# Editing a minibinder against a DUF1488 domain-containing protein

The target was a DUF1488 domain-containing protein from Pseudomonadota.

Target sequence: MSLASTSPPITAQAAQADSIGYLALTFVGKRLPLQVLRSAAGYYIGTFDDHDGPCSRESFEYFPSRDAAAKALATGAWTQRSHP

Starting binder sequence: MEESLEEVAERLIELIREGERRLESLPPEKRKKLEGAILDAIWLLYIVLGPAALELNAEEIKRIIEESGMSEEEKRQYRRAFRRRIERLEAILA

Structure prediction before any mutation:
């Protein structure tokens, strides 16, 4: 369990366990919660910054519905992208 | 009376193109700043419009956004995010 992990580089598995965006933290330096978001390409699992807007697309997959994305997020049945 | 998401996206893409054309003519420090601002803007466009965003024409952008089913609130948030990148790029290129 990664209780002290707030700023340092983390693994993708550690970020997923904490329900935070691996790409947002690693490449943007922002610790943001994973959530279901919508783009023109479809629903995805990503992060959103209240000030700057969408911050990262974390899932490789696009999902055809909010429910499909939400299920994938809840079960971990999605693929973490390794780079922006 | 606001600009549409489509219009703001087109403006951002045009400004990225302008930045790319002027990049090598800038002093090194301003060049680094511009490179960072361009990459940030491209990343946002890829998130919102997909990985082919820079290749889309105006009609394609409009169609993709209309077909996406985005809510007015989602569109408003994305317009604001795009405008912030436009403002940053304009300031560097001024």
């Amino acid at each position: 369990m990664s209780l002290a992990s707030t700023s340092p580089p983390i693994t993708a598995q550690a970020a997923q366990a904490d329900s935070i965006g691996y790409l947002a933290l690693t490449f943007v330096g922002k610790r943001l919660p994973l959530q279901v978001l919508r783009s023109a390409a479809g629903y995805y699992i990503g992060t959103f910054d209240d000030h700057d807007g969408p911050c990262s697309r974390e899932s490789f997959e696009y999902f055809p519905s909010r429910d499909a994305a939400a299920k994938a997020l809840a079960t971990g049945a999605w693929t973490q992208r390794s780079h922006p | 009376m606001e600009e549409s998401l489509e219009e703001v996206a087109e403006r951002l893409i045009e400004l990225i193109r302008e930045g790319e054309r002027r990049l090598e003519s800038l002093p090194p420090e301003k060049r680094k700043k511009l490179e960072g601002a361009i990459l940030d803007a491209i990343w946002l466009l890829y998130i919102v419009l997909g990985p082919a965003a820079l290749e889309l024409n105006a009609e394609e952008i409009k169609r993709i956004i209309e077909e996406s089913g985005m809510s007015e609130e989602e569109k408003r948030q994305y317009r604001r995010a795009f405008r912030r990148r436009i403002e940053r790029l304009e300031a560097i290129l001024a």

Every structure and binding outcome here was predicted by computation, and none was measured.

## Variant 1: R84K

R84, on binder helix 4, lay against target H51 and hydrogen-bonded to it. The predicted verdict on R84K was that it stabilized binding.

The lysine bonded to the backbone of target H51 and formed a salt bridge with D52, while binder M70 gained contact with target R38. The new charge pair probably helped. This variant became the parent sequence, the base for further edits.

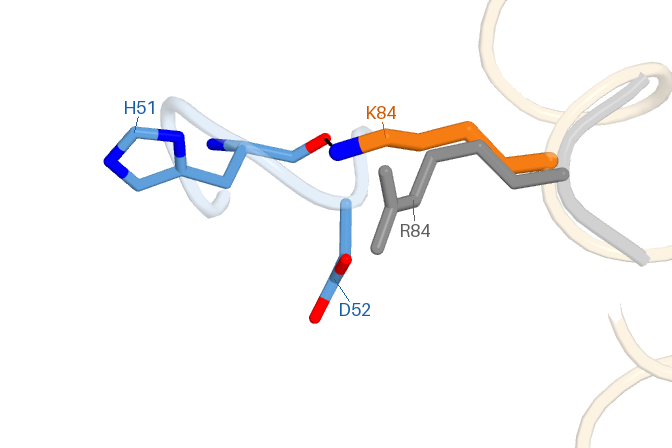
R84K beside target H51 and D52, with the old side chain gray, the new one orange and target residues blue. These views use one predicted model apiece and draw its polar contacts as dashes; the text goes by what most predictions agree on, which may be fewer bonds.

## Variant 2: W43D and R85H

W43, on binder helix 2, touched target P84 and hydrogen-bonded to the C55 backbone. Binder R85 bonded to the backbone of target D52. The variant was predicted to be a far worse binder and was dropped.

D43 only grazed target P84, H85 made no lasting contact, and binder I47 lost target C55. The shorter side chains probably could not reach the same backbone groups, though either edit could have dominated.

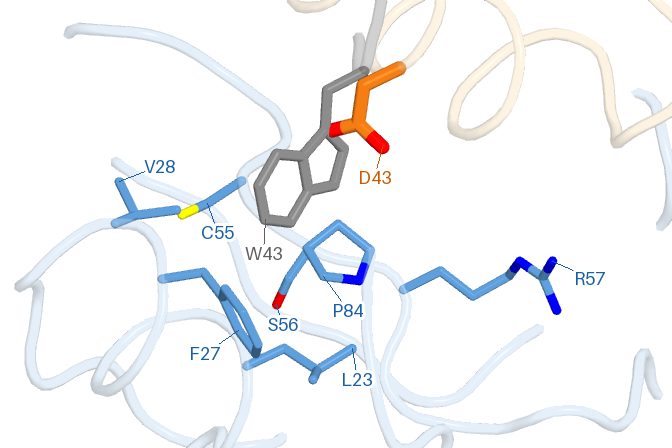
W43D with nearby target residues, including F27, V28, C55 and P84.

## Variant 3: Y78D and K84Q

Y78, on binder helix 4, hydrogen-bonded to the backbone of target R38 and rested against P54. Binder K84 engaged target H51 and D52. The modelled consequence was greatly weakened binding, so the parent sequence stood.

D78 lost the hydrogen bond and scarcely reached target P54. Q84 kept its backbone bond but, being uncharged, lost the salt bridge. Removing the ring and the positive charge may both have hurt.

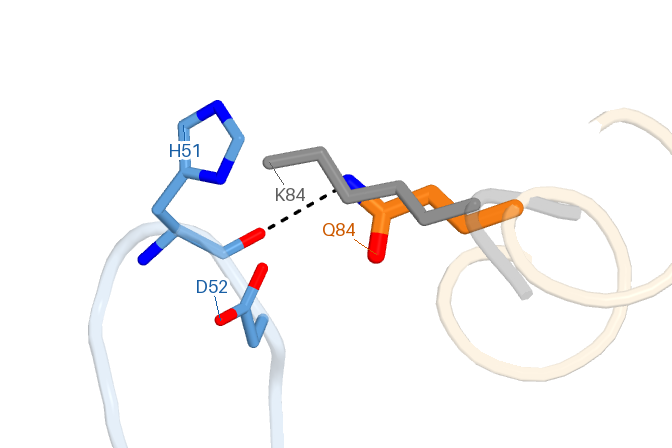
K84Q beside target H51 and D52.

## Variant 4: R80E and K84R

On binder helix 4, R80 only brushed target D50 and H51, while K84 paired with target D52. Binding after these edits was predicted to be weaker, and neither was kept.

E80 had no steady partner, and R84 contacted target H51 without the salt bridge. This agreed with the earlier preference for lysine, although a glutamate near the target's acidic D50 may have added repulsion.

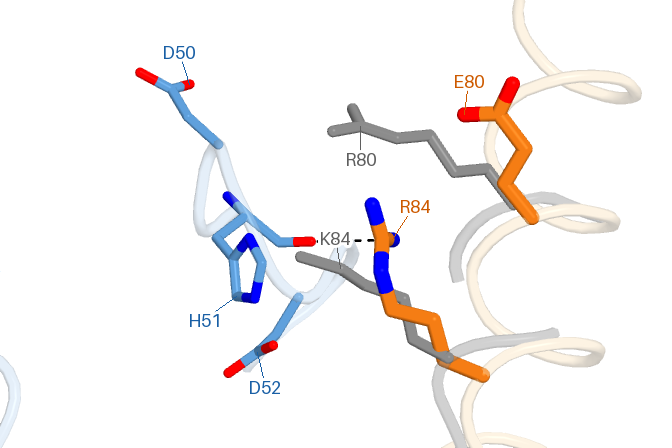
K84R and R80E with target D50, H51 and D52.

## Variant 5: D40S and V48F

On binder helix 2, D40 made no regular target contact, and V48 shared a backbone-to-backbone hydrogen bond with target A40. The computed verdict was that the pair stabilized binding, and both edits entered the parent sequence.

Binder F48 lay against target S39 and A40, and its backbone bonded to S39, A40 and A41. The backbones of binder Y46 and I47 gained bonds to target Y62, and I47 also to target S39, although binder K84 lost its salt bridge. The phenyl ring plausibly seated the helix better against this target loop. S40 remained out of contact, but an indirect contribution could not be excluded.

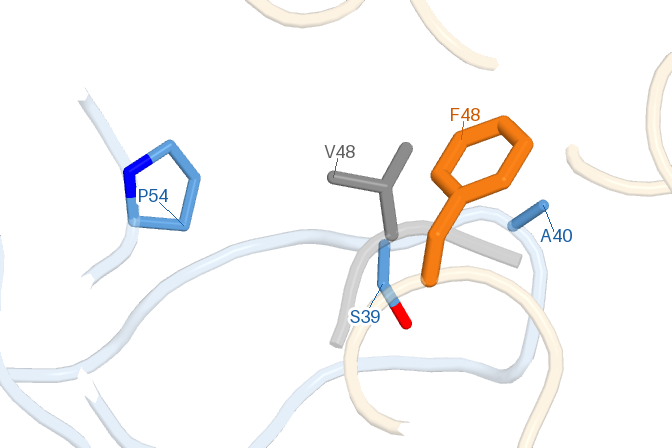
V48F with target S39, A40 and P54.

## Variant 6: Y46E and F48Y

Binder Y46 bonded through its backbone to target Y62, and binder F48 engaged target S39 through A41. The prediction marked this variant as a worse binder, and it was set aside.

E46 lost its bond. Y48 still lay against target S39 and A40, but its backbone bonds to S39 and A41 disappeared. Either the new charge or the added hydroxyl may have shifted the helix.

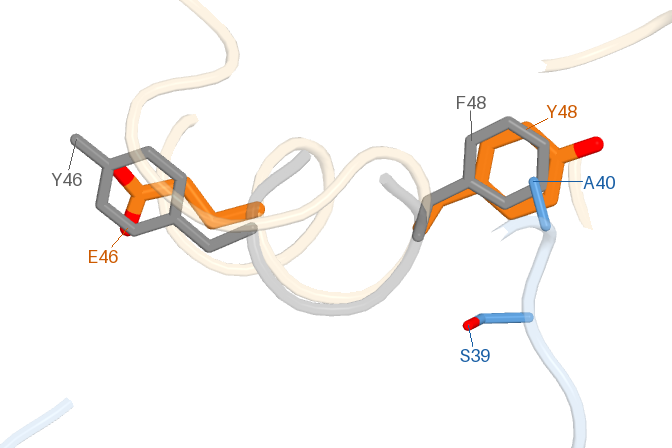
F48Y and Y46E with target S39 and A40.

## Variant 7: S68W and K84Y

S68, on binder helix 3, touched target A40 and made a backbone hydrogen bond to R38. Binder K84 touched target H51 and bonded to its backbone. The predicted consequence was severely weakened binding, leaving the parent sequence unchanged.

W68 spread over target R38 through A40 and Y84 met target D52, but neither kept its hydrogen bond. Binder Y46 and I47 also lost their bonds to target Y62, suggesting that the added bulk displaced the binder.

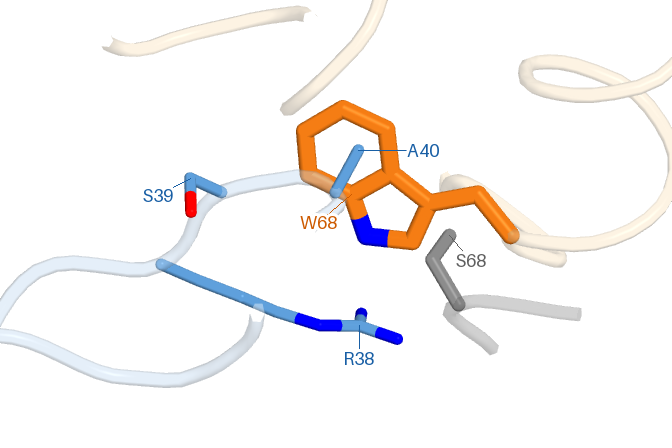
S68W with target R38, S39 and A40.

## Variant 8: Q77Y and Y78M

On binder helix 4, Q77 rested against target F48, while Y78 touched target R38, S39 and P54 and bonded to the R38 backbone. Binding after the edits was computed to be far weaker, and they were discarded.

The binder could not be placed reliably, so no contacts explained the result. Losing the ring and hydroxyl of Y78 was one plausible cause.

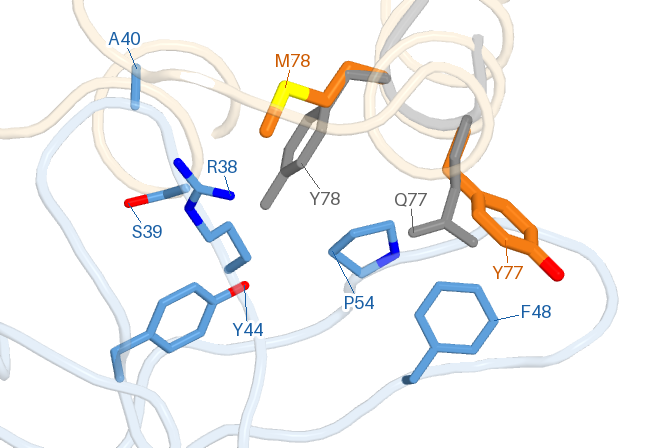
Y78M and Q77Y with target residues including R38, F48 and P54.

## Variant 9: A9I and A81W

A9, on binder helix 1, had no consistent target contact, and A81, on helix 4, only skimmed target D52 and P54. The pair was predicted to be stabilizing for binding and joined the parent sequence.

W81 lay against target F48, D52, G53 and P54, whereas I9 stayed off the interface. The broad indole probably filled space that alanine had left open, though the edits were not tested separately.

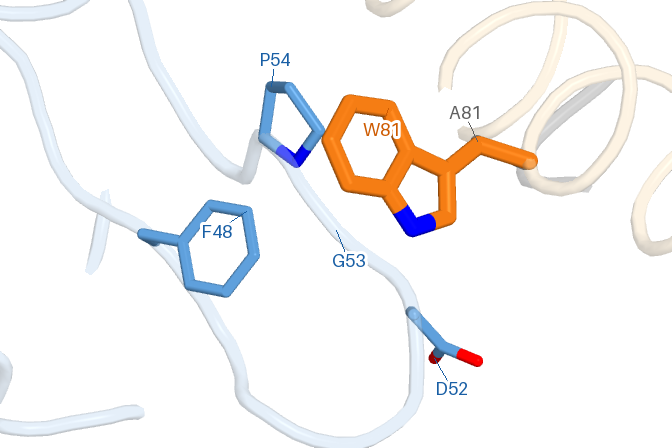
A81W with target F48, D52, G53 and P54.

## Variant 10: L44Y and Y78M

Binder L44, on helix 2, and Y78 both touched target P54. Y78 also met target S39 and bonded to the R38 backbone. The result was expected to be a much worse binder and was not kept.

Binder Y44 still reached target P54, but M78 retained only a glancing contact with target R38. Binder I47 also lost target P54. Every variant replacing Y78 had fared far worse, which suggested that it was an anchor, although each carried a second edit.

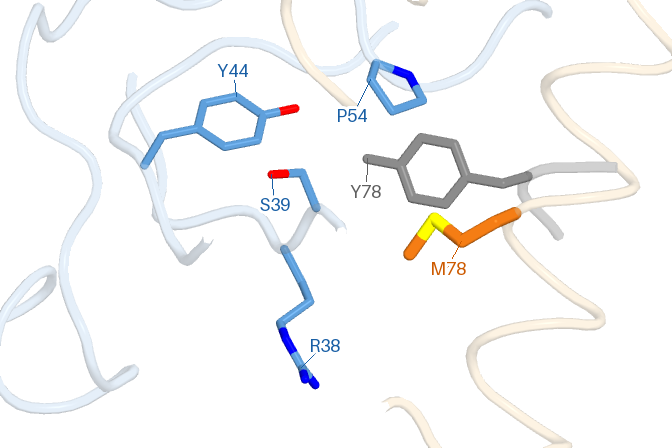
Y78M with target R38, S39, Y44 and P54.

## Variant 11: I47Y and P51N

Binder I47 nestled among target Y44, P54, S56 and R57, while P51, in a binder loop, lightly touched target R57 and Y62. The modelled consequence was roughly preserved binding, and the parent sequence was retained.

Y47 kept the backbone bonds to target S39 and Y62 but traded Y44 and P54 for C55. N51 hydrogen-bonded to target R57. Gains and losses may have cancelled.

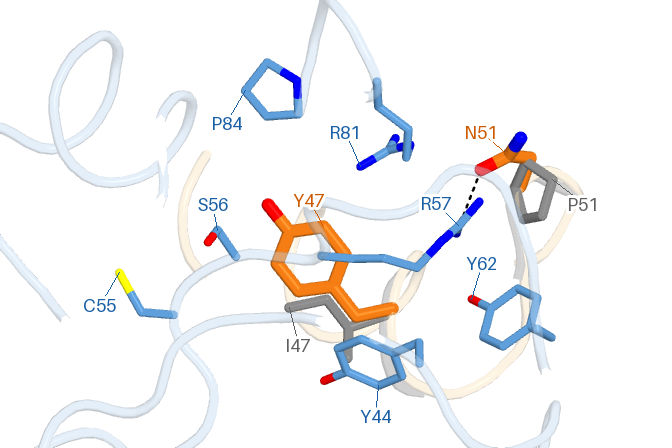
I47Y and P51N with target residues including Y44, C55, S56, R57 and Y62.

## Variant 12: Y46L

Binder Y46 contacted target Y62 through a backbone hydrogen bond. Binding after Y46L was predicted to be about the same, and the edit was not adopted.

Leucine kept that bond. Because the contact came from the main chain, the aromatic ring was probably dispensable.

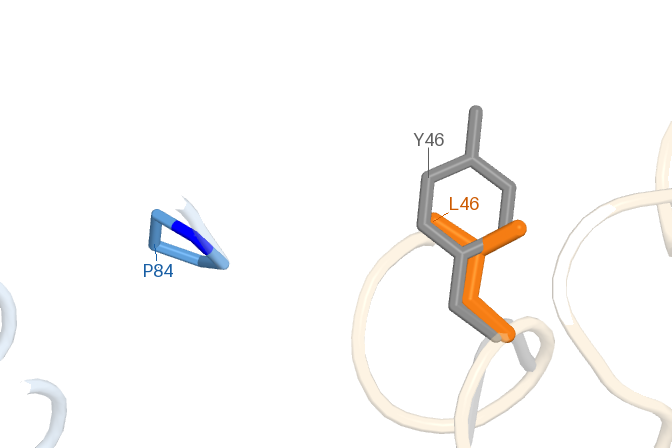
Y46L with target P84.

## Variant 13: L49F and E74P

L49, on binder helix 2, hardly reached target A41. E74, on helix 4, lay against target R38 and formed a salt bridge with it. The computed verdict was that the pair destabilized binding, so it was rejected.

F49 added no real contact, while P74 lost target R38 and binder I64 lost target A40. The missing charge pair was a likely cause, and proline, which lacks a backbone NH, may also have disturbed the helix.

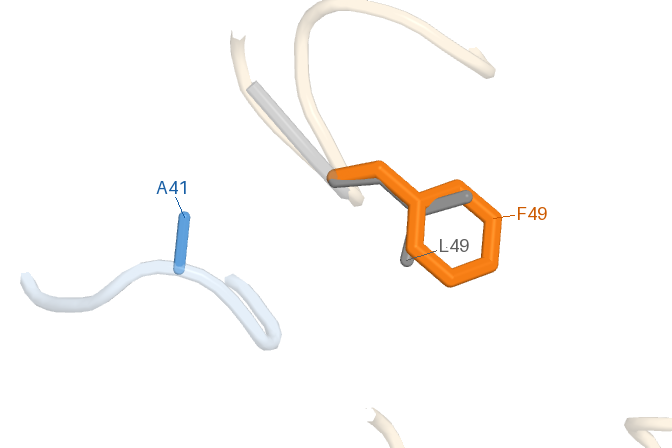
L49F beside target A41.

## Variant 14: W43V

In the parent sequence at this point, binder W43 touched only target P84. W43V was predicted to be a roughly neutral change and was not carried forward.

Valine kept that contact, so a small nonpolar side chain appeared sufficient. The earlier loss with W43D might have reflected its charge, the accompanying R85H, or the hydrogen bond that W43 still made then.

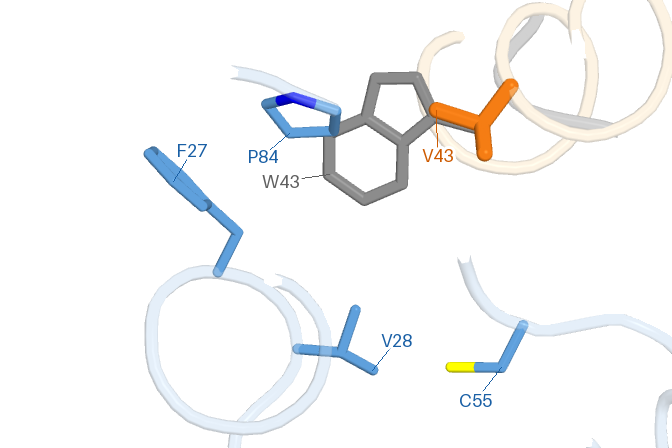
W43V with target F27, V28, C55 and P84.

## Variant 15: I65F

I65, on binder helix 3, made only marginal contact with target A40. The predicted consequence of I65F was sharply weakened binding, and isoleucine stayed.

F65 had no persistent target contact, and binder W43 gained target S56. These small changes did not explain the loss. The ring may have disrupted packing within the binder.

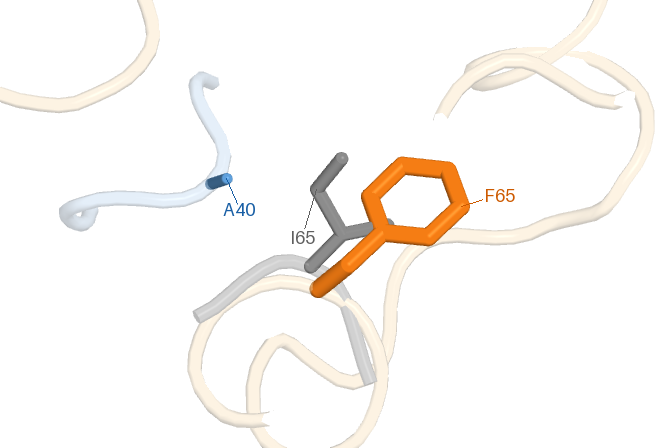
I65F with target A40.

## Variant 16: W81H

Binder W81 covered target F48, D52, G53 and P54. Modelled binding after W81H was about the same, and the parent sequence kept tryptophan.

Histidine held all of these contacts except target D52. A smaller flat ring apparently covered enough of the patch.

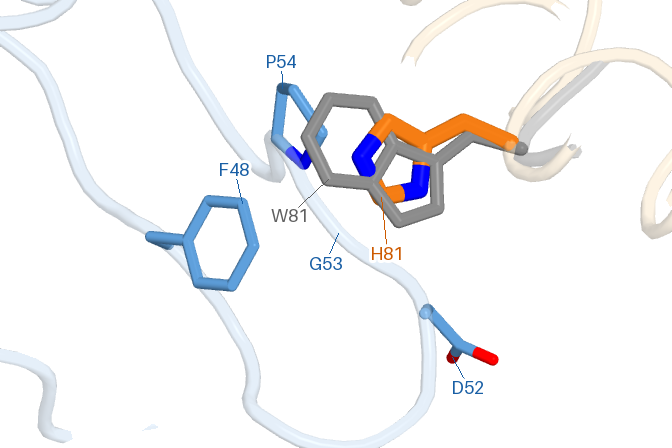
W81H with target F48, D52, G53 and P54.

## Variant 17: S68I and R88H

Binder S68 contacted target R38 and A40, and R88, on helix 4, formed a salt bridge with target D52. The predicted verdict was strong destabilization of binding, and the edits were dropped.

I68 kept serine's contacts, but H88 lost the salt bridge. Binder M70 also lost target A40, and binder Y78 lost target S39. The missing charge, crowding by the branched isoleucine, or both could have been responsible.

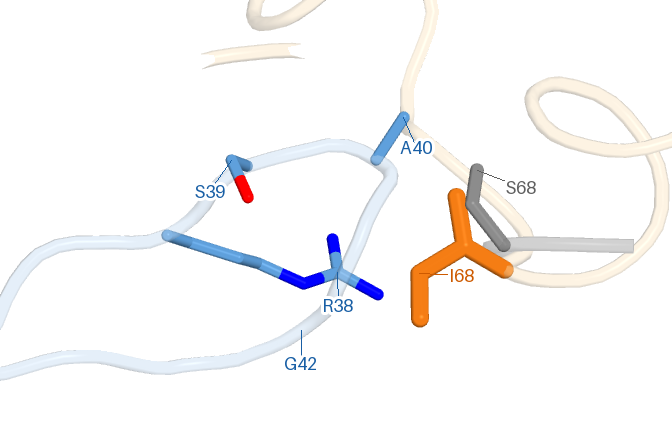
S68I with target R38, S39, A40 and G42.

## The final design: A9I, D40S, V48F, A81W and R84K

The best design was variant 9, which was predicted to bind far better than the starting sequence, with a confidently modelled interface.

Final sequence: MEESLEEVIERLIELIREGERRLESLPPEKRKKLEGAILSAIWLLYIFLGPAALELNAEEIKRIIEESGMSEEEKRQYRRWFRKRIERLEAILA

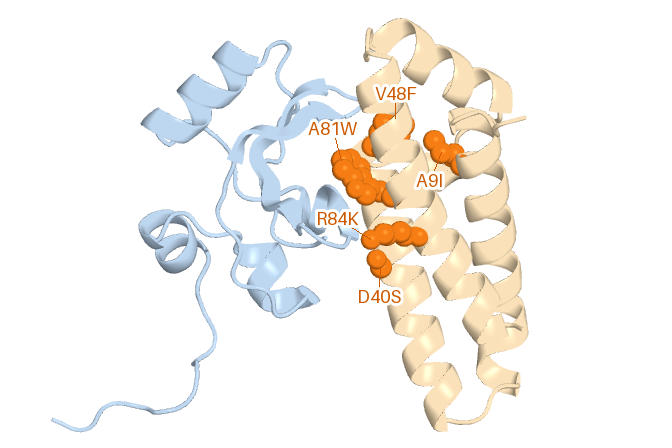
The final complex, with the target pale blue, the binder pale orange and side chains that differ from the start as orange spheres.

## What this target wants from a binder

Around target R38 through A41, the predictions favored binder F48 for packing and backbone bonds, an acidic E74 opposite target R38, and Y78, which both bonded to the target backbone and reached P54. Binder I64, a small S68 and M70 surrounded target A40.

Around target P54, they favored nonpolar contact from binder L44 and I47, and a flat ring, tryptophan or histidine, at binder position 81. Near target H51 and D52, they favored the basic binder residues K84, R85 and R88. The backbones at binder positions 46 and 47 held target Y62. Leucine was tolerated at 46, valine at 43, and tyrosine at 47 alongside P51N.

The predictions argued directly against phenylalanine at binder position 65. On the less certain evidence of paired edits, they also argued against replacing binder Y78, enlarging S68, placing proline at 74 or tyrosine at 48, adding acids at 43, 46 or 80, and removing the basic side chains facing target D52.